Researcher: A phenylalanine stands out on a helix of our target, an acyl carrier protein from Alphaproteobacteria, amid acidic and aliphatic side chains. The binder is an antibody Fv.

Target: MNDITAEVRDIIVFHLGVPEAKITHDARFKDDLGADSLDLVEIVMTCEERFDLEIPTKAAVTLATVGDVVRYIETRQAEPAAPAKSVAVRRPRLSFG

Starting design: VH: QVQLQESGAEVMKPGASVKISCKATGYTFTRYAMEWMKQRPGGGLEYIGEIIVRVGMTYYNEKFKGKATFTADTSSNTAYMQLSSLTSEDSAVYYCARGHLGDLYWGQGTTLTVSS VL: DIELTQSPATLSVTPGDSVSLSCRASQSIYKNLHWYQQKSHEPPRLLIKYASQSASGIPSRFSGSGSGTDFTLSINSVETEDFGMYFCGQKFKGRRTFGGGTKLEIK

The two are predicted to dock like this:
Amino acid sequence: MNDITAEVRDIIVFHLGVPEAKITHDARFKDDLGADSLDLVEIVMTCEERFDLEIPTKAAVTLATVGDVVRYIETRQAEPAAPAKSVAVRRPRLSFG
Amino acid sequence: QVQLQESGAEVMKPGASVKISCKATGYTFTRYAMEWMKQRPGGGLEYIGEIIVRVGMTYYNEKFKGKATFTADTSSNTAYMQLSSLTSEDSAVYYCARGHLGDLYWGQGTTLTVSS
Amino acid sequence: DIELTQSPATLSVTPGDSVSLSCRASQSIYKNLHWYQQKSHEPPRLLIKYASQSASGIPSRFSGSGSGTDFTLSINSVETEDFGMYFCGQKFKGRRTFGGGTKLEIK
């Protein structure tokens, strides 16, 4: 189990309060985990903060399952030549431990 | 440095409407929600709701549906809360706060007095 | 809605005392409990997030503990600037609630 999947699961537990066993790769945020639109936006924003990346609104609306979020983050972190270091702003980090 | 500057104190008559502004500086306005709270004399805090600035999505606590309306202007980095049909029950200090889960950075508060 | 109950309502102490403030949730909120300090005529200030994580710039004499339904804010060796109101707060499913507050006052 990779670190990204574990962190995304923790974020979902903190936002939705569902048992970890329900948080499978195929689990759908709305139909399986009970998330509404506000929950989804907040989960996405927490992921942006946690993984120090941006998830444009157009991409965010395509993320229907837990696996979709994990794959999006993995793809973004594997991309070469990250944008020039234009952001020196220190981001607060959430610890779920 | 995160700063939230609210508009000044207001004295209003029952039945009027008021619009409180909250200008944000020191962070990327569109990356965070703006939340609104009410604090009446005696110190209790109530959550009114929030606006997700990036997309304009709002949530209102049931108690405040029909009372409060949130908007945001991304060109001026300013959030607004309108309170309608004012009564003496609306007399309170109103705070905006930058919301991101447990991170709340509060404005200085706007005192609203509603009296006949 | 998740109800937060703070106790005691008022805590009278002498500077140098160590104290604990309690917050109890009506259902489990895991570690999603935050503590705020509010001094007279000021907005609330975040002290502790997620039950035990200090906010930036908060003195080490402030610490938090707990999970589930029972949470504690501890102040080791109270200083004169610590007197004021303390609120616990949480956000769950887009809904935020606060405790009624504990007033920390000089004896």

How do they meet?

Modeller: That phenylalanine is F14, whose backbone hydrogen-bonds to VL N32. VH I52 rests against L38, V41 and M45, while salt bridges join VH R54 to E48 and VL K91 to E42. Numbering is sequential along each chain, and residues without VH or VL belong to the target. All structures are predicted, and every effect comes from comparing modelled interfaces rather than from measurement.

Researcher: What does VH R31L do in CDR-H1?

Modeller: The prediction is essentially unchanged, so the parent sequence, our best so far, stays. Arginine only grazes M45, E48, L53 and E54, and leucine just brushes M45, so little seems to be at stake.

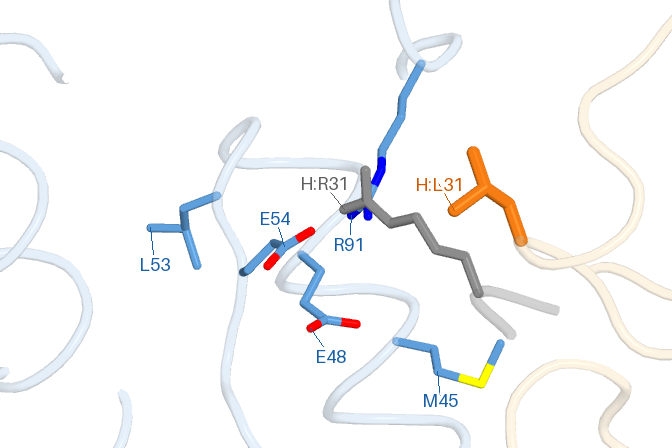
VH R31L near M45, E48, L53 and E54, with the old side chain gray, the new one orange and target residues blue. In every panel, a dashed line is a polar contact in that particular model; the text follows the consensus of the predictions, so the two can differ.

Researcher: And VH L101Y + VL N32F, in CDR-H3 and CDR-L1?

Modeller: The pair comes out ahead in the prediction and becomes the parent sequence. At VH 101, leucine touches H15 and T46, whereas tyrosine spans I11, F14, T46 and R50. VL 32 trades its hydrogen bond for packing against V13 and F14. The pose shifts: VL K31 pairs with D10, VL F92 reaches V13 and F14, and VL K93 loses its bond to the G34 backbone. Aromatic rings around F14 plausibly help, though this step cannot divide the credit.

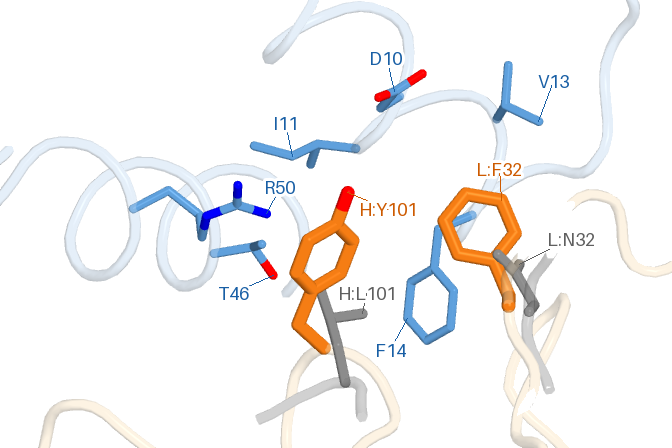
VH L101Y + VL N32F near I11, V13, F14, T46 and R50, with the old binder laid onto the new pose.

Researcher: What about VH R54A + VH Y101L?

Modeller: Together they are predicted to diminish binding, and neither is kept. Alanine in CDR-H2 gives up the E48 salt bridge, and leucine retains only T46 among the tyrosine's partners. Either loss could be responsible.

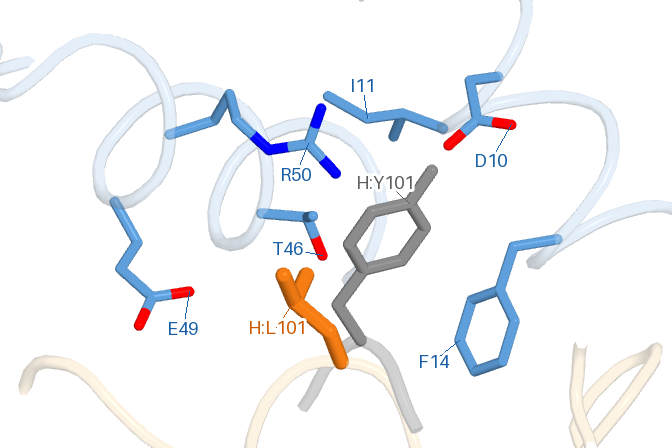
VH Y101L near I11, F14, T46 and R50.

Researcher: How does VL K93G fare in CDR-L3?

Modeller: It is computed to be favorable and is carried forward. Lysine's packing against L16 and G17 goes, but the backbone-to-backbone hydrogen bond with F14 survives. VL Y30 now touches E20 and bonds to its backbone, while VL F32 leaves V13. Glycine may give the loops room to settle.

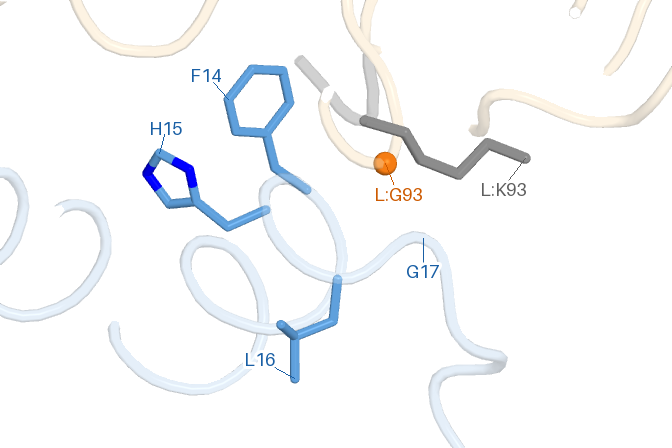
VL K93G beside F14, H15, L16 and G17.

Researcher: What does VH Y101L do alone?

Modeller: It comes out behind in the prediction, so tyrosine stays. Leucine holds F14 and T46 but loses D10, I11 and R50, including a hydrogen bond to the I11 backbone. The salt bridge from VL K31 to D10 also goes. This isolates a benefit of tyrosine, probably its reach.

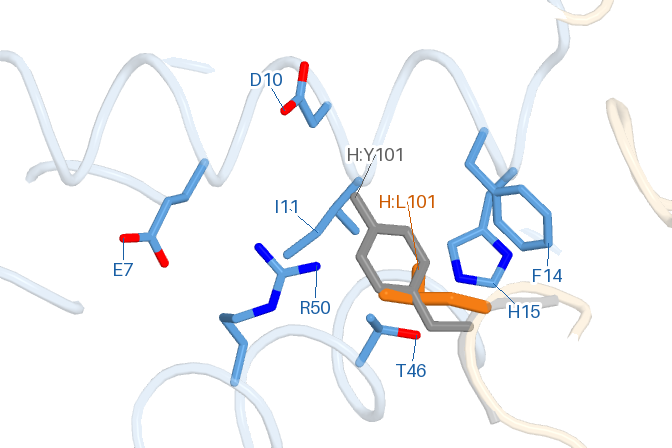
VH Y101L among D10, I11, F14, T46 and R50.

Researcher: And VH Y32G + VH R54M?

Modeller: That combination is computed to be unfavorable and is dropped. Glycine in CDR-H1 loses the ring's contact with E49 and only skims M45. Methionine finds no lasting partner, where arginine touches M45 and pairs with E48. A new salt bridge from VH R98 to E49 apparently cannot compensate.

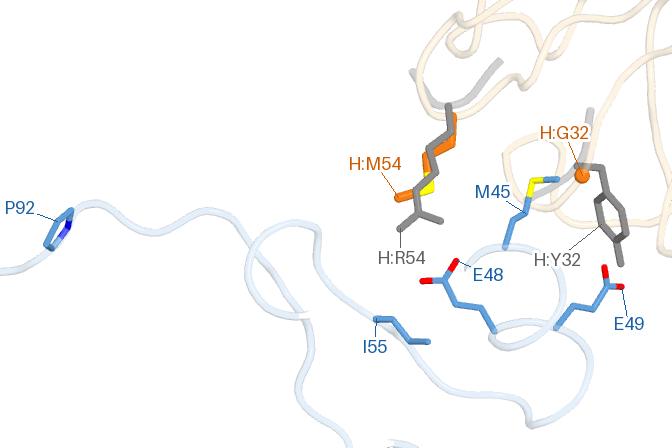
VH Y32G + VH R54M near M45, E48 and E49.

Researcher: What happens with VH I52T in CDR-H2?

Modeller: It is predicted to diminish binding sharply, so isoleucine remains. Isoleucine lies against L38, E42 and M45; the smaller, polar threonine keeps only M45. VH V55 gains V41 and VH H100 bonds to T46, but VL K91 loses its E42 salt bridge and VL Y30 its E20 hydrogen bond. This patch seems to need nonpolar bulk.

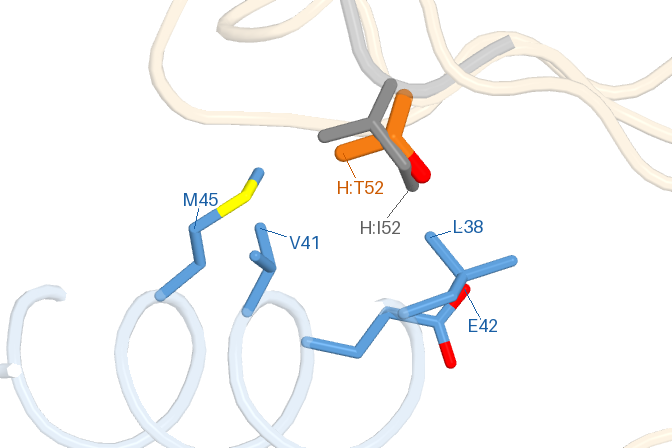
VH I52T against L38, V41, E42 and M45.

Researcher: How about VH Y101E?

Modeller: It falls far behind in the prediction and is discarded. Glutamate touches T46 and forms a salt bridge with R50, but abandons D10, I11 and F14, and VL Y30 loses its E20 hydrogen bond. A charge pair appears a poor replacement for the ring's packing.

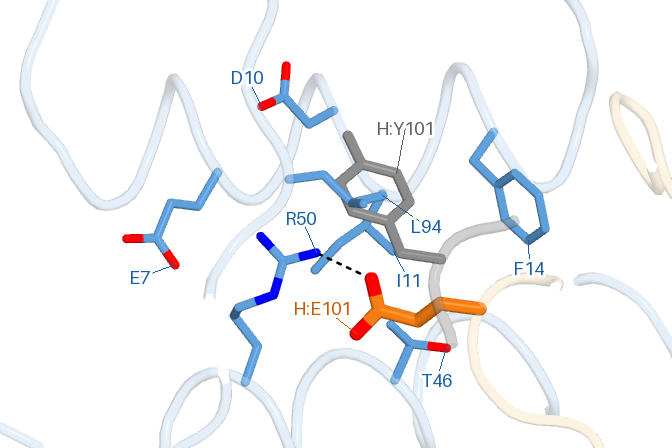
VH Y101E near D10, I11, F14, T46 and R50.

Researcher: What comes of VH Y32F + VL G94A?

Modeller: The pair is computed to be strongly unfavorable, leaving the parent sequence as it is. Without its hydroxyl, VH 32 slips from packing against E49 to grazing it and M45. In CDR-L3, glycine brushes F14 and H15, alanine only H15. VL Y30 releases E20 and VL F92 releases F14, although VL F32 regains V13. Neither substitution can be blamed alone.

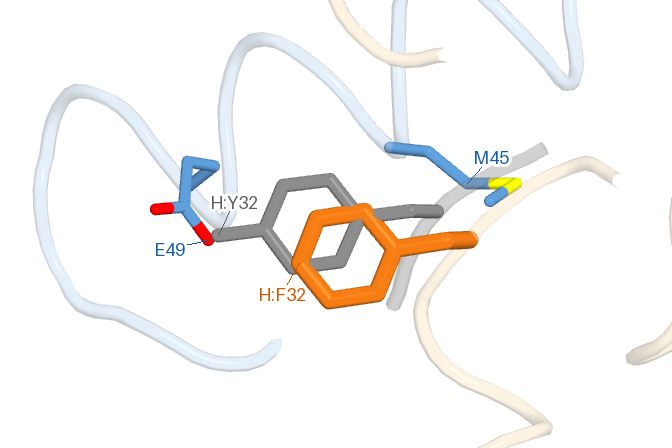
VH Y32F beside M45 and E49.

Researcher: And VH Y101Q?

Modeller: Predicted binding diminishes greatly, and tyrosine is retained. Glutamine keeps T46 and hydrogen-bonds to E49 and R50, but loses D10, I11 and F14, while VL Y30 stops packing against E20. Like glutamate, it engages only one of the helices that tyrosine links.

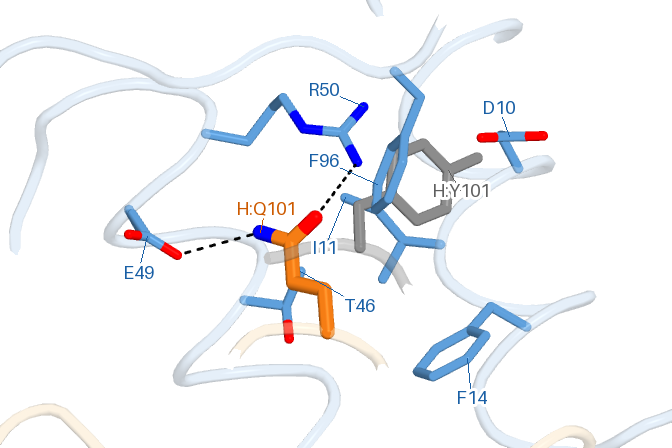
VH Y101Q among I11, F14, T46, E49 and R50.

Researcher: What does VH G56A do in CDR-H2?

Modeller: It comes out about level in the prediction and is not adopted. Neither residue makes lasting contact with the target, so the added methyl seems merely tolerated.

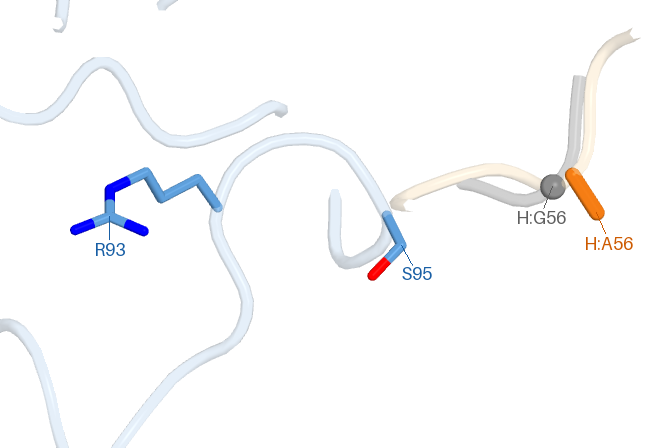
VH G56A with target residues R93 and S95.

Researcher: And VH D103T in CDR-H3?

Modeller: This substitution is predicted to boost binding and joins the parent sequence. Neither residue touches the target consistently, so contacts do not explain the gain. Removing a negative charge might help against an acidic target, but that is conjecture.

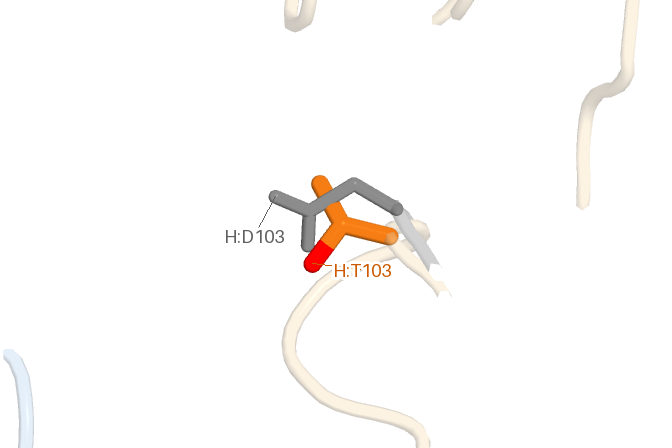
VH D103T, with no target residue close enough to draw.

Researcher: How does VH Y101Q fare in this background?

Modeller: It comes out behind in the prediction and is set aside. Glutamine keeps T46 and bonds to E49, as VH H100 now does, but I11, F14 and R50 are lost. VL Y30 also lets go of E20, and VL F32 of D10.

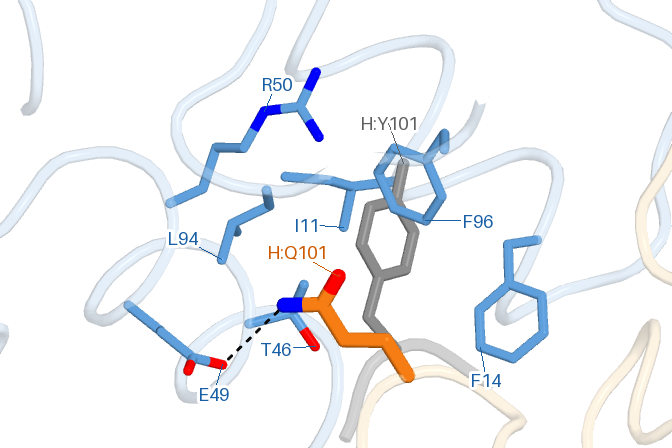
VH Y101Q near I11, F14, T46, E49 and R50.

Researcher: What about VH Y101N + VL F92Y?

Modeller: This step is computed to be highly unfavorable, and neither change is kept. Asparagine replaces the tyrosine's packing with a hydrogen bond to E49. VH H100 bonds there too, while VH Y32 loses E49 and VL Y30 loses E20. In CDR-L3, either ring at VL 92 covers V13, F14 and G17, which casts suspicion on asparagine without proving it responsible.

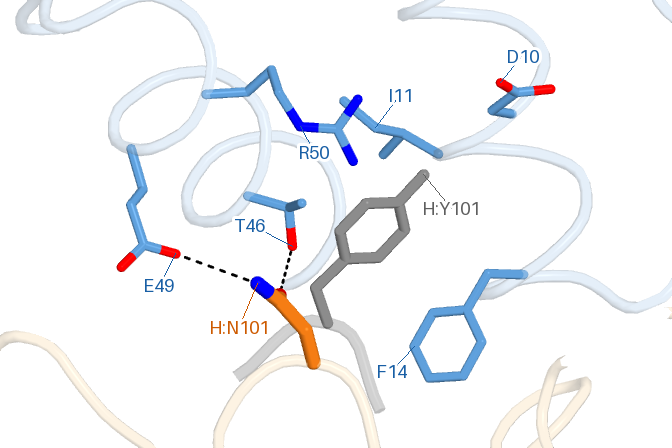
VH Y101N near I11, F14, T46, E49 and R50.

Researcher: And VH Y101N alone?

Modeller: It comes out far behind in the prediction and is rejected, so asparagine suffices for a large loss. It touches the target's L94 instead of I11, F14, T46 and R50. VH H100 gains a bond to E49, but VH Y32 loses its E49 packing, VL Y30 its E20 hydrogen bond and VL K31 its D10 salt bridge.

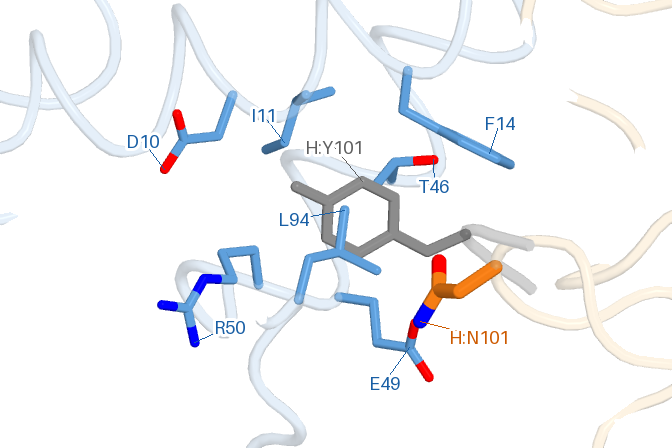
VH Y101N with target residues I11, F14, T46, R50 and L94.

Researcher: What does VH E50Y do in CDR-H2?

Modeller: It is predicted to diminish binding, so glutamate stays. Glutamate sits near the like-charged E42, whereas tyrosine lies against L38 and E42 and hydrogen-bonds to the latter. That looks like better chemistry, and the contacts leave the outcome unexplained.

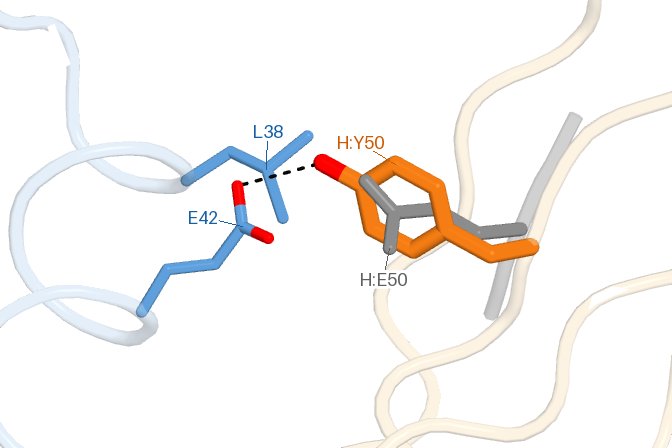
VH E50Y beside L38 and E42.

Researcher: How about VL G93L?

Modeller: Leucine is computed to be unfavorable, and glycine remains. The backbone bond to F14 persists and leucine adds contact with L16, but VH I52 loses L38 and E42, and VH M57 loses S37. As with lysine, a long side chain here may cost better contacts elsewhere.

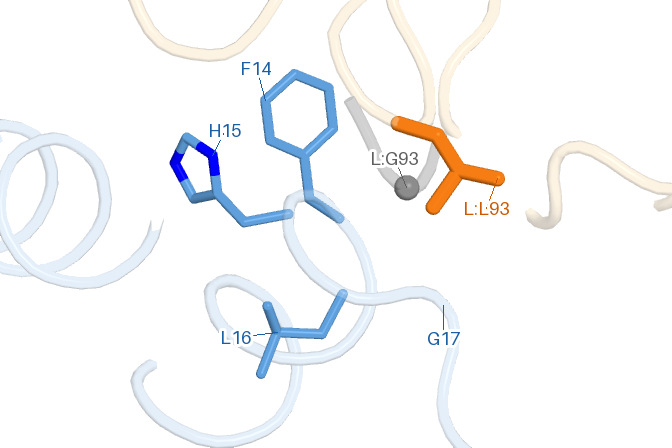
VL G93L beside F14, H15, L16 and G17.

Researcher: And VH Y101G?

Modeller: The prediction puts it far behind, and it is not carried forward. Packing against I11, F14, T46 and R50 shrinks to a faint touch on F14. VH Y32 loses E49 and VL Y30 loses E20, suggesting that the ring also steadies the wider interface.

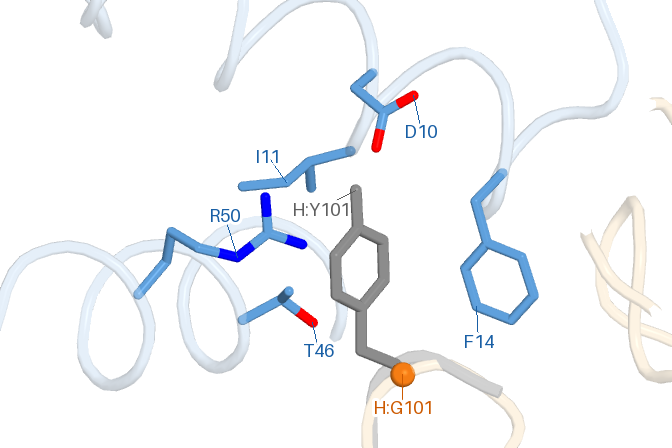
VH Y101G among D10, I11, F14, T46 and R50.

Researcher: Which design is best overall?

Modeller: The one carrying VH L101Y + VH D103T + VL N32F + VL K93G. It comes out far ahead of the start in the prediction, with a confidently modelled interface.

Final design: VH: QVQLQESGAEVMKPGASVKISCKATGYTFTRYAMEWMKQRPGGGLEYIGEIIVRVGMTYYNEKFKGKATFTADTSSNTAYMQLSSLTSEDSAVYYCARGHYGTLYWGQGTTLTVSS VL: DIELTQSPATLSVTPGDSVSLSCRASQSIYKFLHWYQQKSHEPPRLLIKYASQSASGIPSRFSGSGSGTDFTLSINSVETEDFGMYFCGQKFGGRRTFGGGTKLEIK

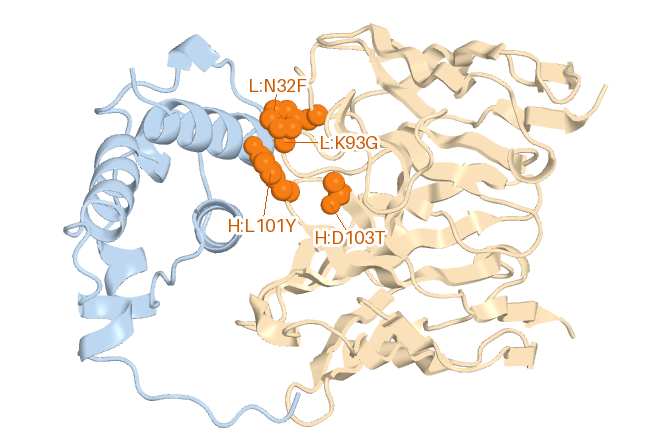
The whole final complex, with the target pale blue, the binder pale orange and side chains that differ from the start as orange spheres.

Researcher: So what does this target want from a binder?

Modeller: The predictions favor aromatic packing around F14. The clearest case is tyrosine at VH 101, linking I11 and F14 to T46 and R50. Phenylalanines at VL 32 and VL 92 complete the cluster, though their separate contributions are untested. The predictions also favor nonpolar isoleucine at VH 52 against L38, E42 and M45, glycine at VL 93 bonding through its backbone, and, for unclear reasons, threonine over aspartate at VH 103.

Around that core, the favored design meets acidic residues with salt bridges from VL K31 to D10, VL K91 to E42 and VH R54 to E48, and with tyrosines at VL 30 on E20 and VH 32 on E49.

The predictions argue against smaller, nonaromatic residues at VH 101, even those adding polar bonds, and against threonine at VH 52, long side chains at VL 93 and tyrosine at VH 50. Replacing VH Y32, VH R54 or VL G94 also looks risky, although that evidence comes only from paired substitutions.